# Mutating a minibinder against an FAD/FMN-containing dehydrogenase

The target was an FAD/FMN-containing dehydrogenase from Pseudomonadaceae. Its binding site was a largely hydrophobic helical surface bordered by charged loop residues.

Target sequence: MKFWTLLLLSLLPCWAMALEVGERLPPWTLLDQFDAPYSLNEDARILLVARDMGGAKLVNAALQGQPKGYLEGRKAVFLADIQRMPALIARMFALPSMRSYDYRVVLDREGRIAPNYGVADDSVLWLELDHQRVVAQHAFTDAAALKTALEQAQK

Starting 86-residue minibinder: SLSEEEWRRRADAYVRSMIRLLEALYRRFRDPLTRAAIEQFKRYLEDVRAGRKGRSYLKDIKDFYEFFLIQAPNFVARKERELAAQ

The two are predicted to dock like this:
């Protein structure tokens, strides 16, 4: 019977869109909120990814009250996909707001990088990296849980 | 759990409220970027009313409205500082 073969084939595209543990992330360079370049490199241990306002709010809440350098001390990088935000709104509101943060925001303004990672709405994707290979991944939908995970991460 | 019609109705209200806020900011500061944003949201309103956008687009509009409410006072403060420095 061939019904199961057709069903399995229809499910394969969903798998191909998600990151797998063991996958090496291609290098990339993006600008932060100050237009300073950041290049993904082998020193990065944690990559936090948000694709919308809900995910960005979770990161902001988890980092509230933490000093400058908190992410860097954990070899963590925050990548925000802001392609869904109208460019005029980003210029009027989001960029000025992010320039007041005590943490760096690496910006994917055109959606060239972050969509490849499969981050969900209202979520933060946590990628643990070893020399740009994904060694673990987690999704957070709760700021307190994300804050605890960052606190437990080794400097 | 909201129907598509209910989401469209809420998106229409959000976009109209954003346009009213942007118009108030434009009256006060005459910033060309603000005028351009008004025109962009008039196109969003047309899209909402025509049903050209799905539920995920309507979520984005709600997110932008809530962000406006938070950021409008900061925008005002920045514009006032800029004018005082001229």

Target residues M85, P86, L88, I89, M92 and F93 formed the nonpolar patch, with D52, K57, R84, D121 and D122 around it. The binder met this site mainly through helices 2 and 3. All structures and binding effects here were predicted by computation, and none was measured. Each step mutated the parent, meaning the best design so far.

## 1. D60F

The D60F variant was predicted to engage the target less strongly than the parent did. On binder helix 3, D60 had formed a salt bridge with target R84. Phenylalanine lay against target R84 and M85, but that bridge disappeared, as did one between binder K59 and target D52. The added packing apparently could not replace the charge pairs.

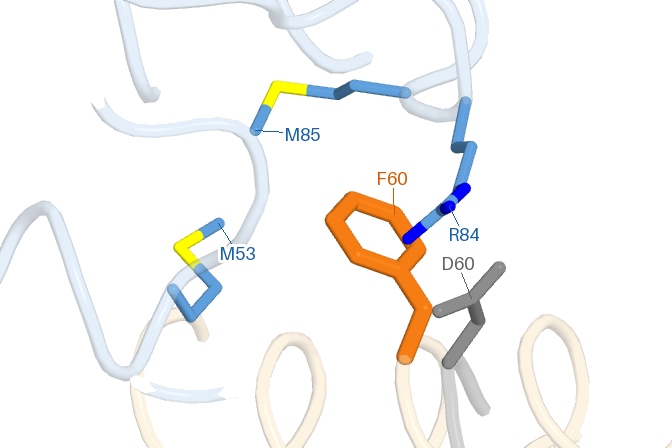
D60F beside target M53, R84 and M85, with the old side chain gray, the new one orange and target residues blue. The close-ups each come from a single predicted structure, whose polar contacts are dashed; a bond that most other predictions lack is treated as absent in the text.

## 2. Q40E/Q71N

The Q40E/Q71N variant was a weaker predicted binder than the parent. On helix 2, E40 kept the contact with target L88. On helix 3, the shorter N71 still reached target F93 but lost the hydrogen bond to S97. Either that loss or the new charge beside a leucine could have been responsible.

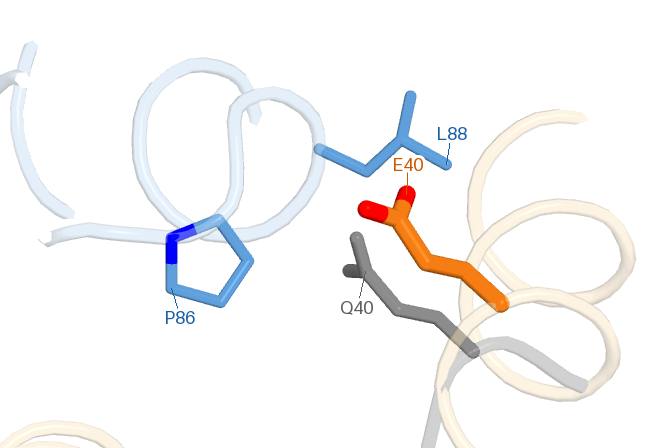
Q40E beside target P86 and L88.

## 3. T34F

The binder was modified by T34F, and its predicted affinity fell. Both side chains at this helix 2 position touched target M92, but binder L22 and Q40 lost contact with target M92 and L88, respectively. The ring may have been too bulky.

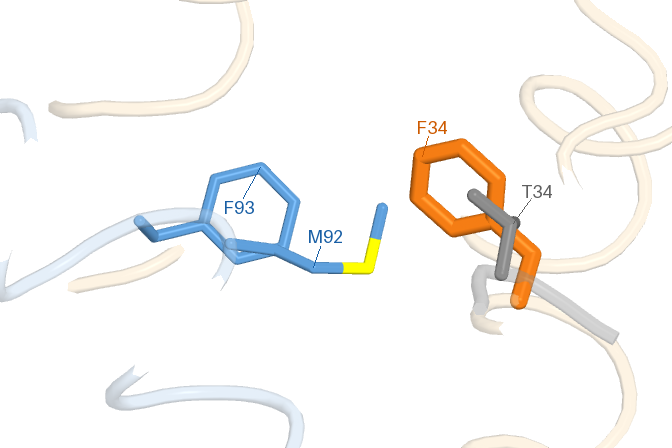
T34F beside target M92 and F93.

## 4. Y44H

Binding was computed for Y44H, which helped. Tyrosine on helix 2 had rested against target P86, whereas histidine only grazed it. The L22 and Q40 contacts lost in step 3 were lost here too, so the contacts did not explain the gain. This variant became the parent.

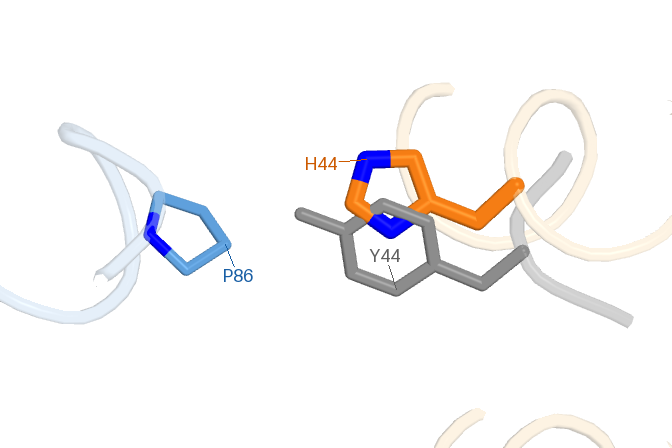
Y44H beside target P86.

## 5. T34W

In the model, the T34W variant engaged the target far less strongly than the parent did. Tryptophan reached target F93 as well as M92, but binder L33 left target R91, and binder R78 lost its hydrogen bond to the M92 backbone. Together with step 3, this suggested that large rings at position 34 disturbed the surrounding fit.

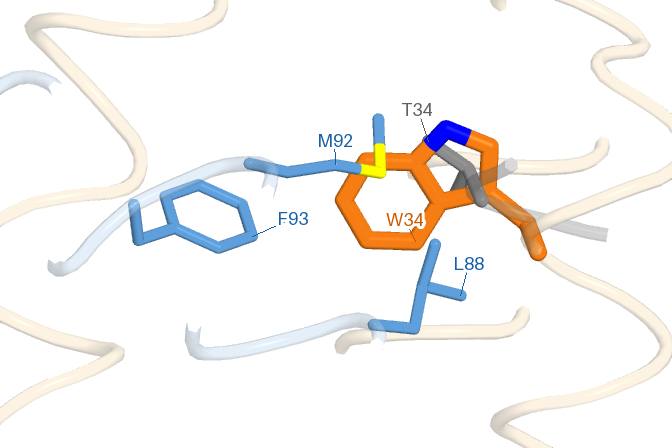
T34W beside target L88, M92 and F93.

## 6. Q40V/F75V

Q40V/F75V gave a weaker binder than the parent, as modelled. Position 40 only brushed target P86 and L88 before and after. On helix 3, F75 had covered target M92 and F93, while valine reached only F93. Binder A37 and Q71 also lost packing contacts. Reduced coverage of the patch was a plausible cause, although neither mutation was tested alone.

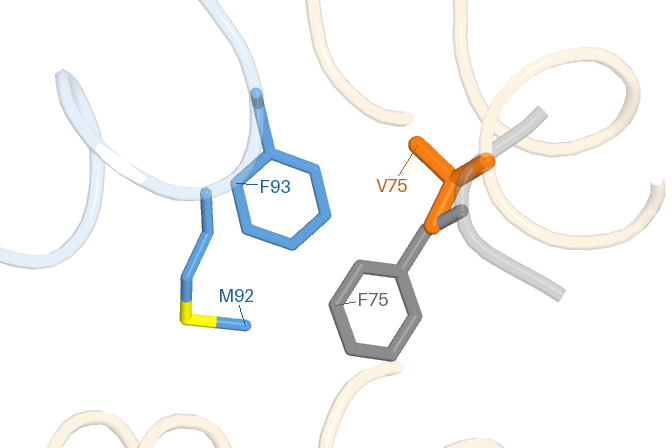
F75V beside target M92 and F93.

## 7. F41H

With F41H, predicted affinity fell sharply. On helix 2, F41 had packed against target P86 and I89. The variant could not be placed reliably on the target, leaving no new contacts to interpret. Histidine was perhaps too polar for this spot.

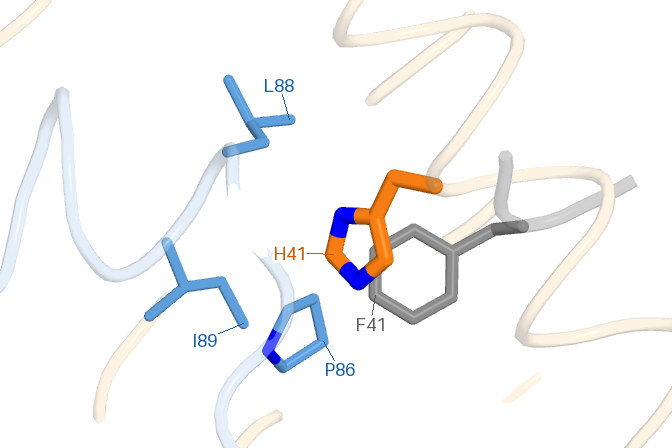
F41H with target P86, L88 and I89.

## 8. F41M/I70E

Binding was evaluated for F41M/I70E, and the pair was predicted to help. Methionine kept the contacts with target P86 and I89, and binder L22 on helix 1 gained I89, M92 and F93. On helix 3, I70 had made no lasting contact, while E70 just reached target K57.

A flexible, nonpolar residue at 41 may have let the helices settle, and glutamate may have added electrostatic attraction. Their effects were not separated, and both were carried forward in the new parent.

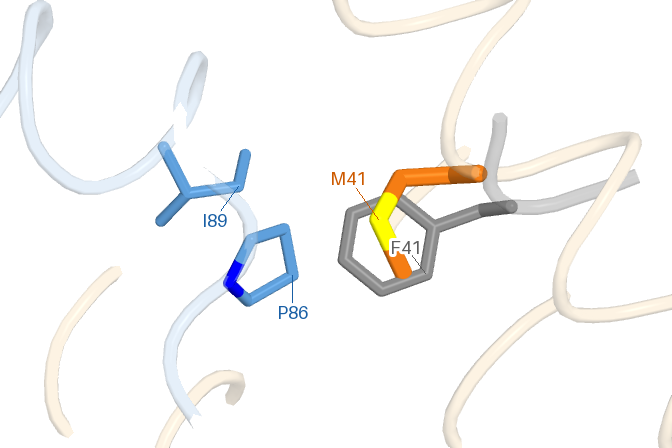
F41M beside target P86 and I89.

## 9. Q71R

The Q71R variant was predicted to engage the target much less strongly than the parent did. Arginine formed a hydrogen bond to target S97 but gave up glutamine's packing against F93, and binder L22 lost all three of its contacts. The long, charged side chain may have shifted the binder on the hydrophobic patch.

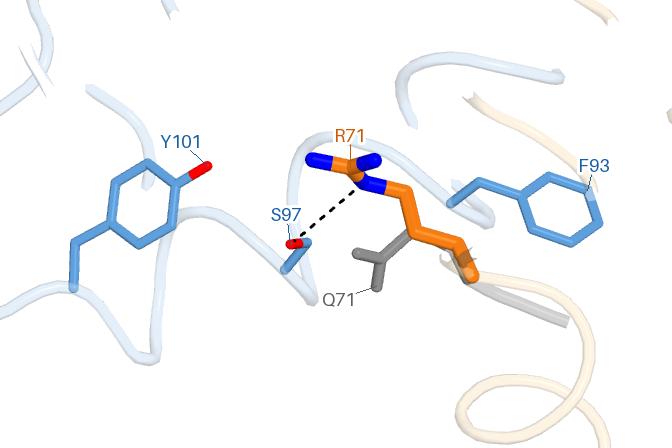
Q71R beside target F93, S97 and Y101.

## 10. L22M/A36W

The L22M/A36W variant was a far weaker predicted binder than the parent. L22 had contacted target I89, M92 and F93, while A36 on helix 2 had only skimmed L88. No trustworthy bound structure emerged, so altered packing at 22 could not be distinguished from crowding at 36.

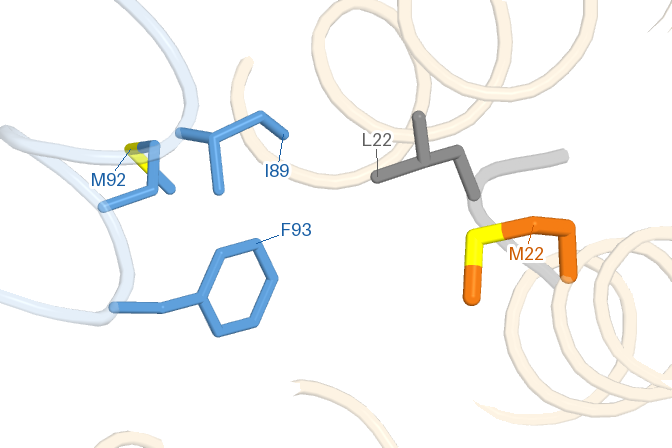
L22M with target I89, M92 and F93.

## 11. K59A

The binder was changed by K59A, and its computed affinity dropped. On helix 3, K59 had formed salt bridges with target D52 and D122 and lain against D121. Alanine made no persistent contact, which suggested that these acidic loops favored a long, positive partner.

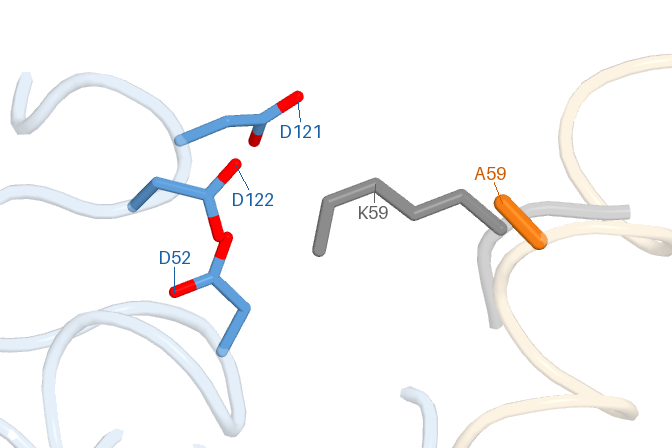
K59A beside target D52, D121 and D122.

## 12. F68Y/F75I

Binding was modelled for F68Y/F75I, which hurt it badly. Both helix 3 phenylalanines had touched target F93, and F75 had also met M92. The variant's position on the target was too uncertain to interpret. A hydroxyl buried at 68 or the loss of the ring at 75 might have contributed.

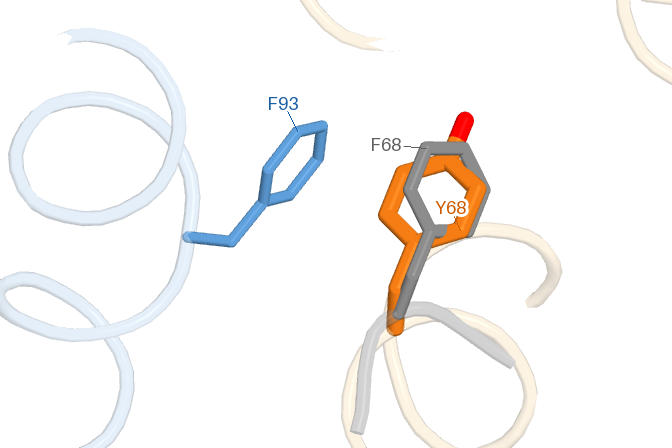
F68Y with target F93.

## 13. F67W

The F67W variant engaged the target less strongly than the parent in the prediction. On helix 3, tryptophan retained target M53, F93 and A94 but lost M85. Target F93 gained binder L25 and lost Q71. The larger ring probably fitted this space less well.

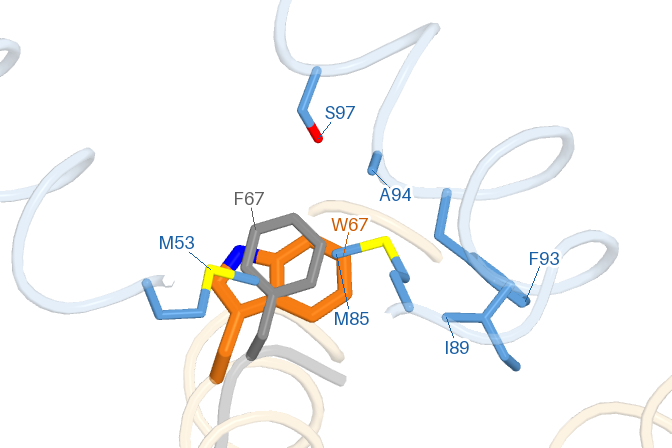
F67W among target M53, M85, I89, F93, A94 and S97.

## 14. F68A

The F68A variant was a stronger predicted binder than the parent. Alanine still touched target F93, and binder L25 on helix 1 joined it there, although F67 lost target M85. Removing the ring may have given F93 room to settle between the helices. The L25 contact alone was an unlikely explanation, since it also appeared in step 13. This variant became the parent.

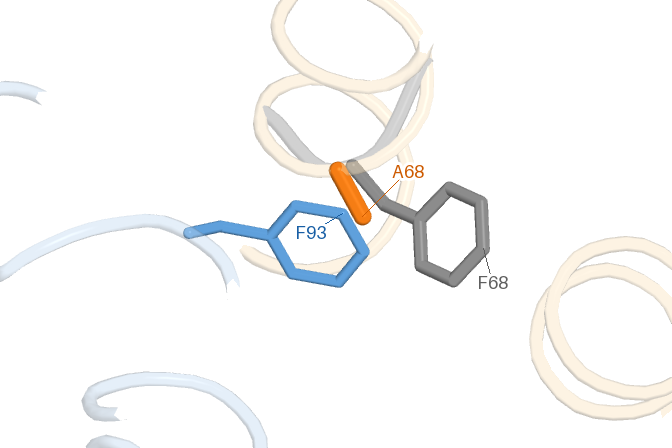
F68A beside target F93.

## 15. L33I

After the L33I mutation, predicted affinity held about steady. Leucine on helix 2 had touched target L88, R91 and M92, whereas isoleucine kept only R91. The other two contacts seemed dispensable, and the parent was retained.

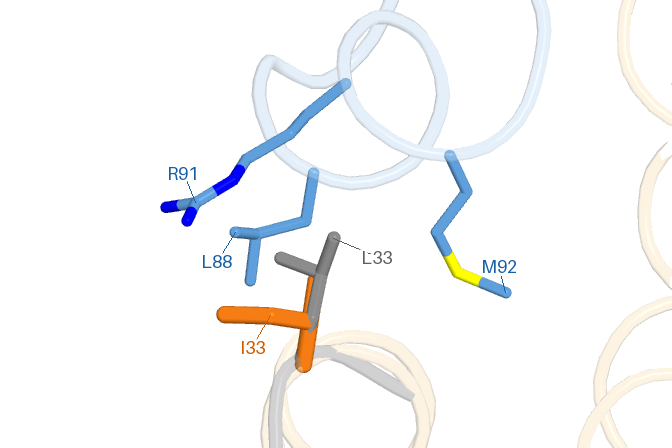
L33I beside target L88, R91 and M92.

## 16. L33V

Binding was computed for L33V, which neither clearly helped nor hurt. Valine likewise kept only target R91. Binder Q40 lost its packing and backbone hydrogen bond with target L88, and H44 lost target P86. The contacts did not explain why these losses cost so little, and the parent stayed unchanged.

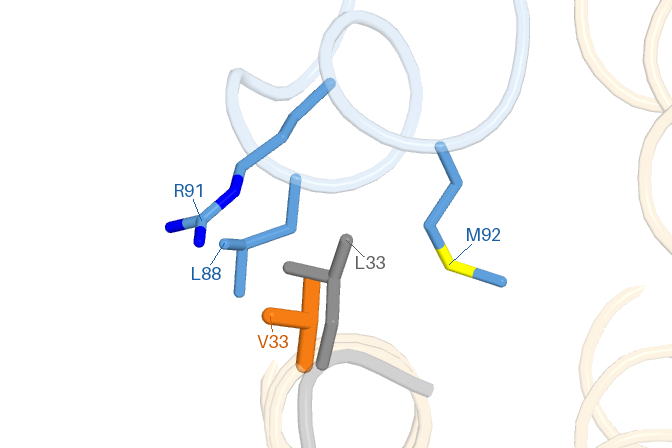
L33V beside target L88, R91 and M92.

## Final design

The best design came from step 14 and carried F41M/Y44H/F68A/I70E. It was predicted to bind far better than the start. Its interface was modelled with confidence and included a salt bridge from binder E70 to target K57.

Final sequence: SLSEEEWRRRADAYVRSMIRLLEALYRRFRDPLTRAAIEQMKRHLEDVRAGRKGRSYLKDIKDFYEFALEQAPNFVARKERELAAQ

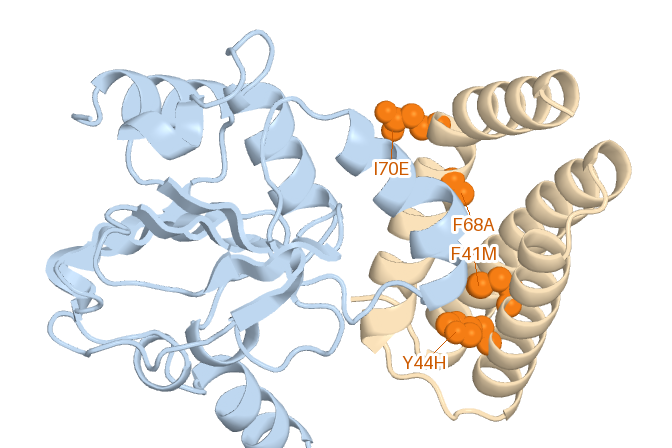
The final complex, with the target pale blue, the binder pale orange and side chains that differ from the start as orange spheres.

## What this target wanted

The predictions favored closely fitted nonpolar side chains over target I89, M92 and F93. In the best design these included binder L22, L25, M41, F67 and F75. Bigger was often worse: alanine beat phenylalanine at 68, phenylalanine beat tryptophan at 67, and threonine beat both rings tried at 34. Histidine was preferred to tyrosine at 44, while position 33 accepted leucine, isoleucine or valine.

Around the patch, the predictions favored complementary charges: binder K59 facing target D52 and D122, binder D60 facing target R84, and possibly binder E70 facing target K57. They argued against removing the charge at 59 or 60, placing histidine at 41, or replacing glutamine with arginine at 71. Smaller branched residues at 75 also looked unfavorable, although they were tried only alongside other mutations.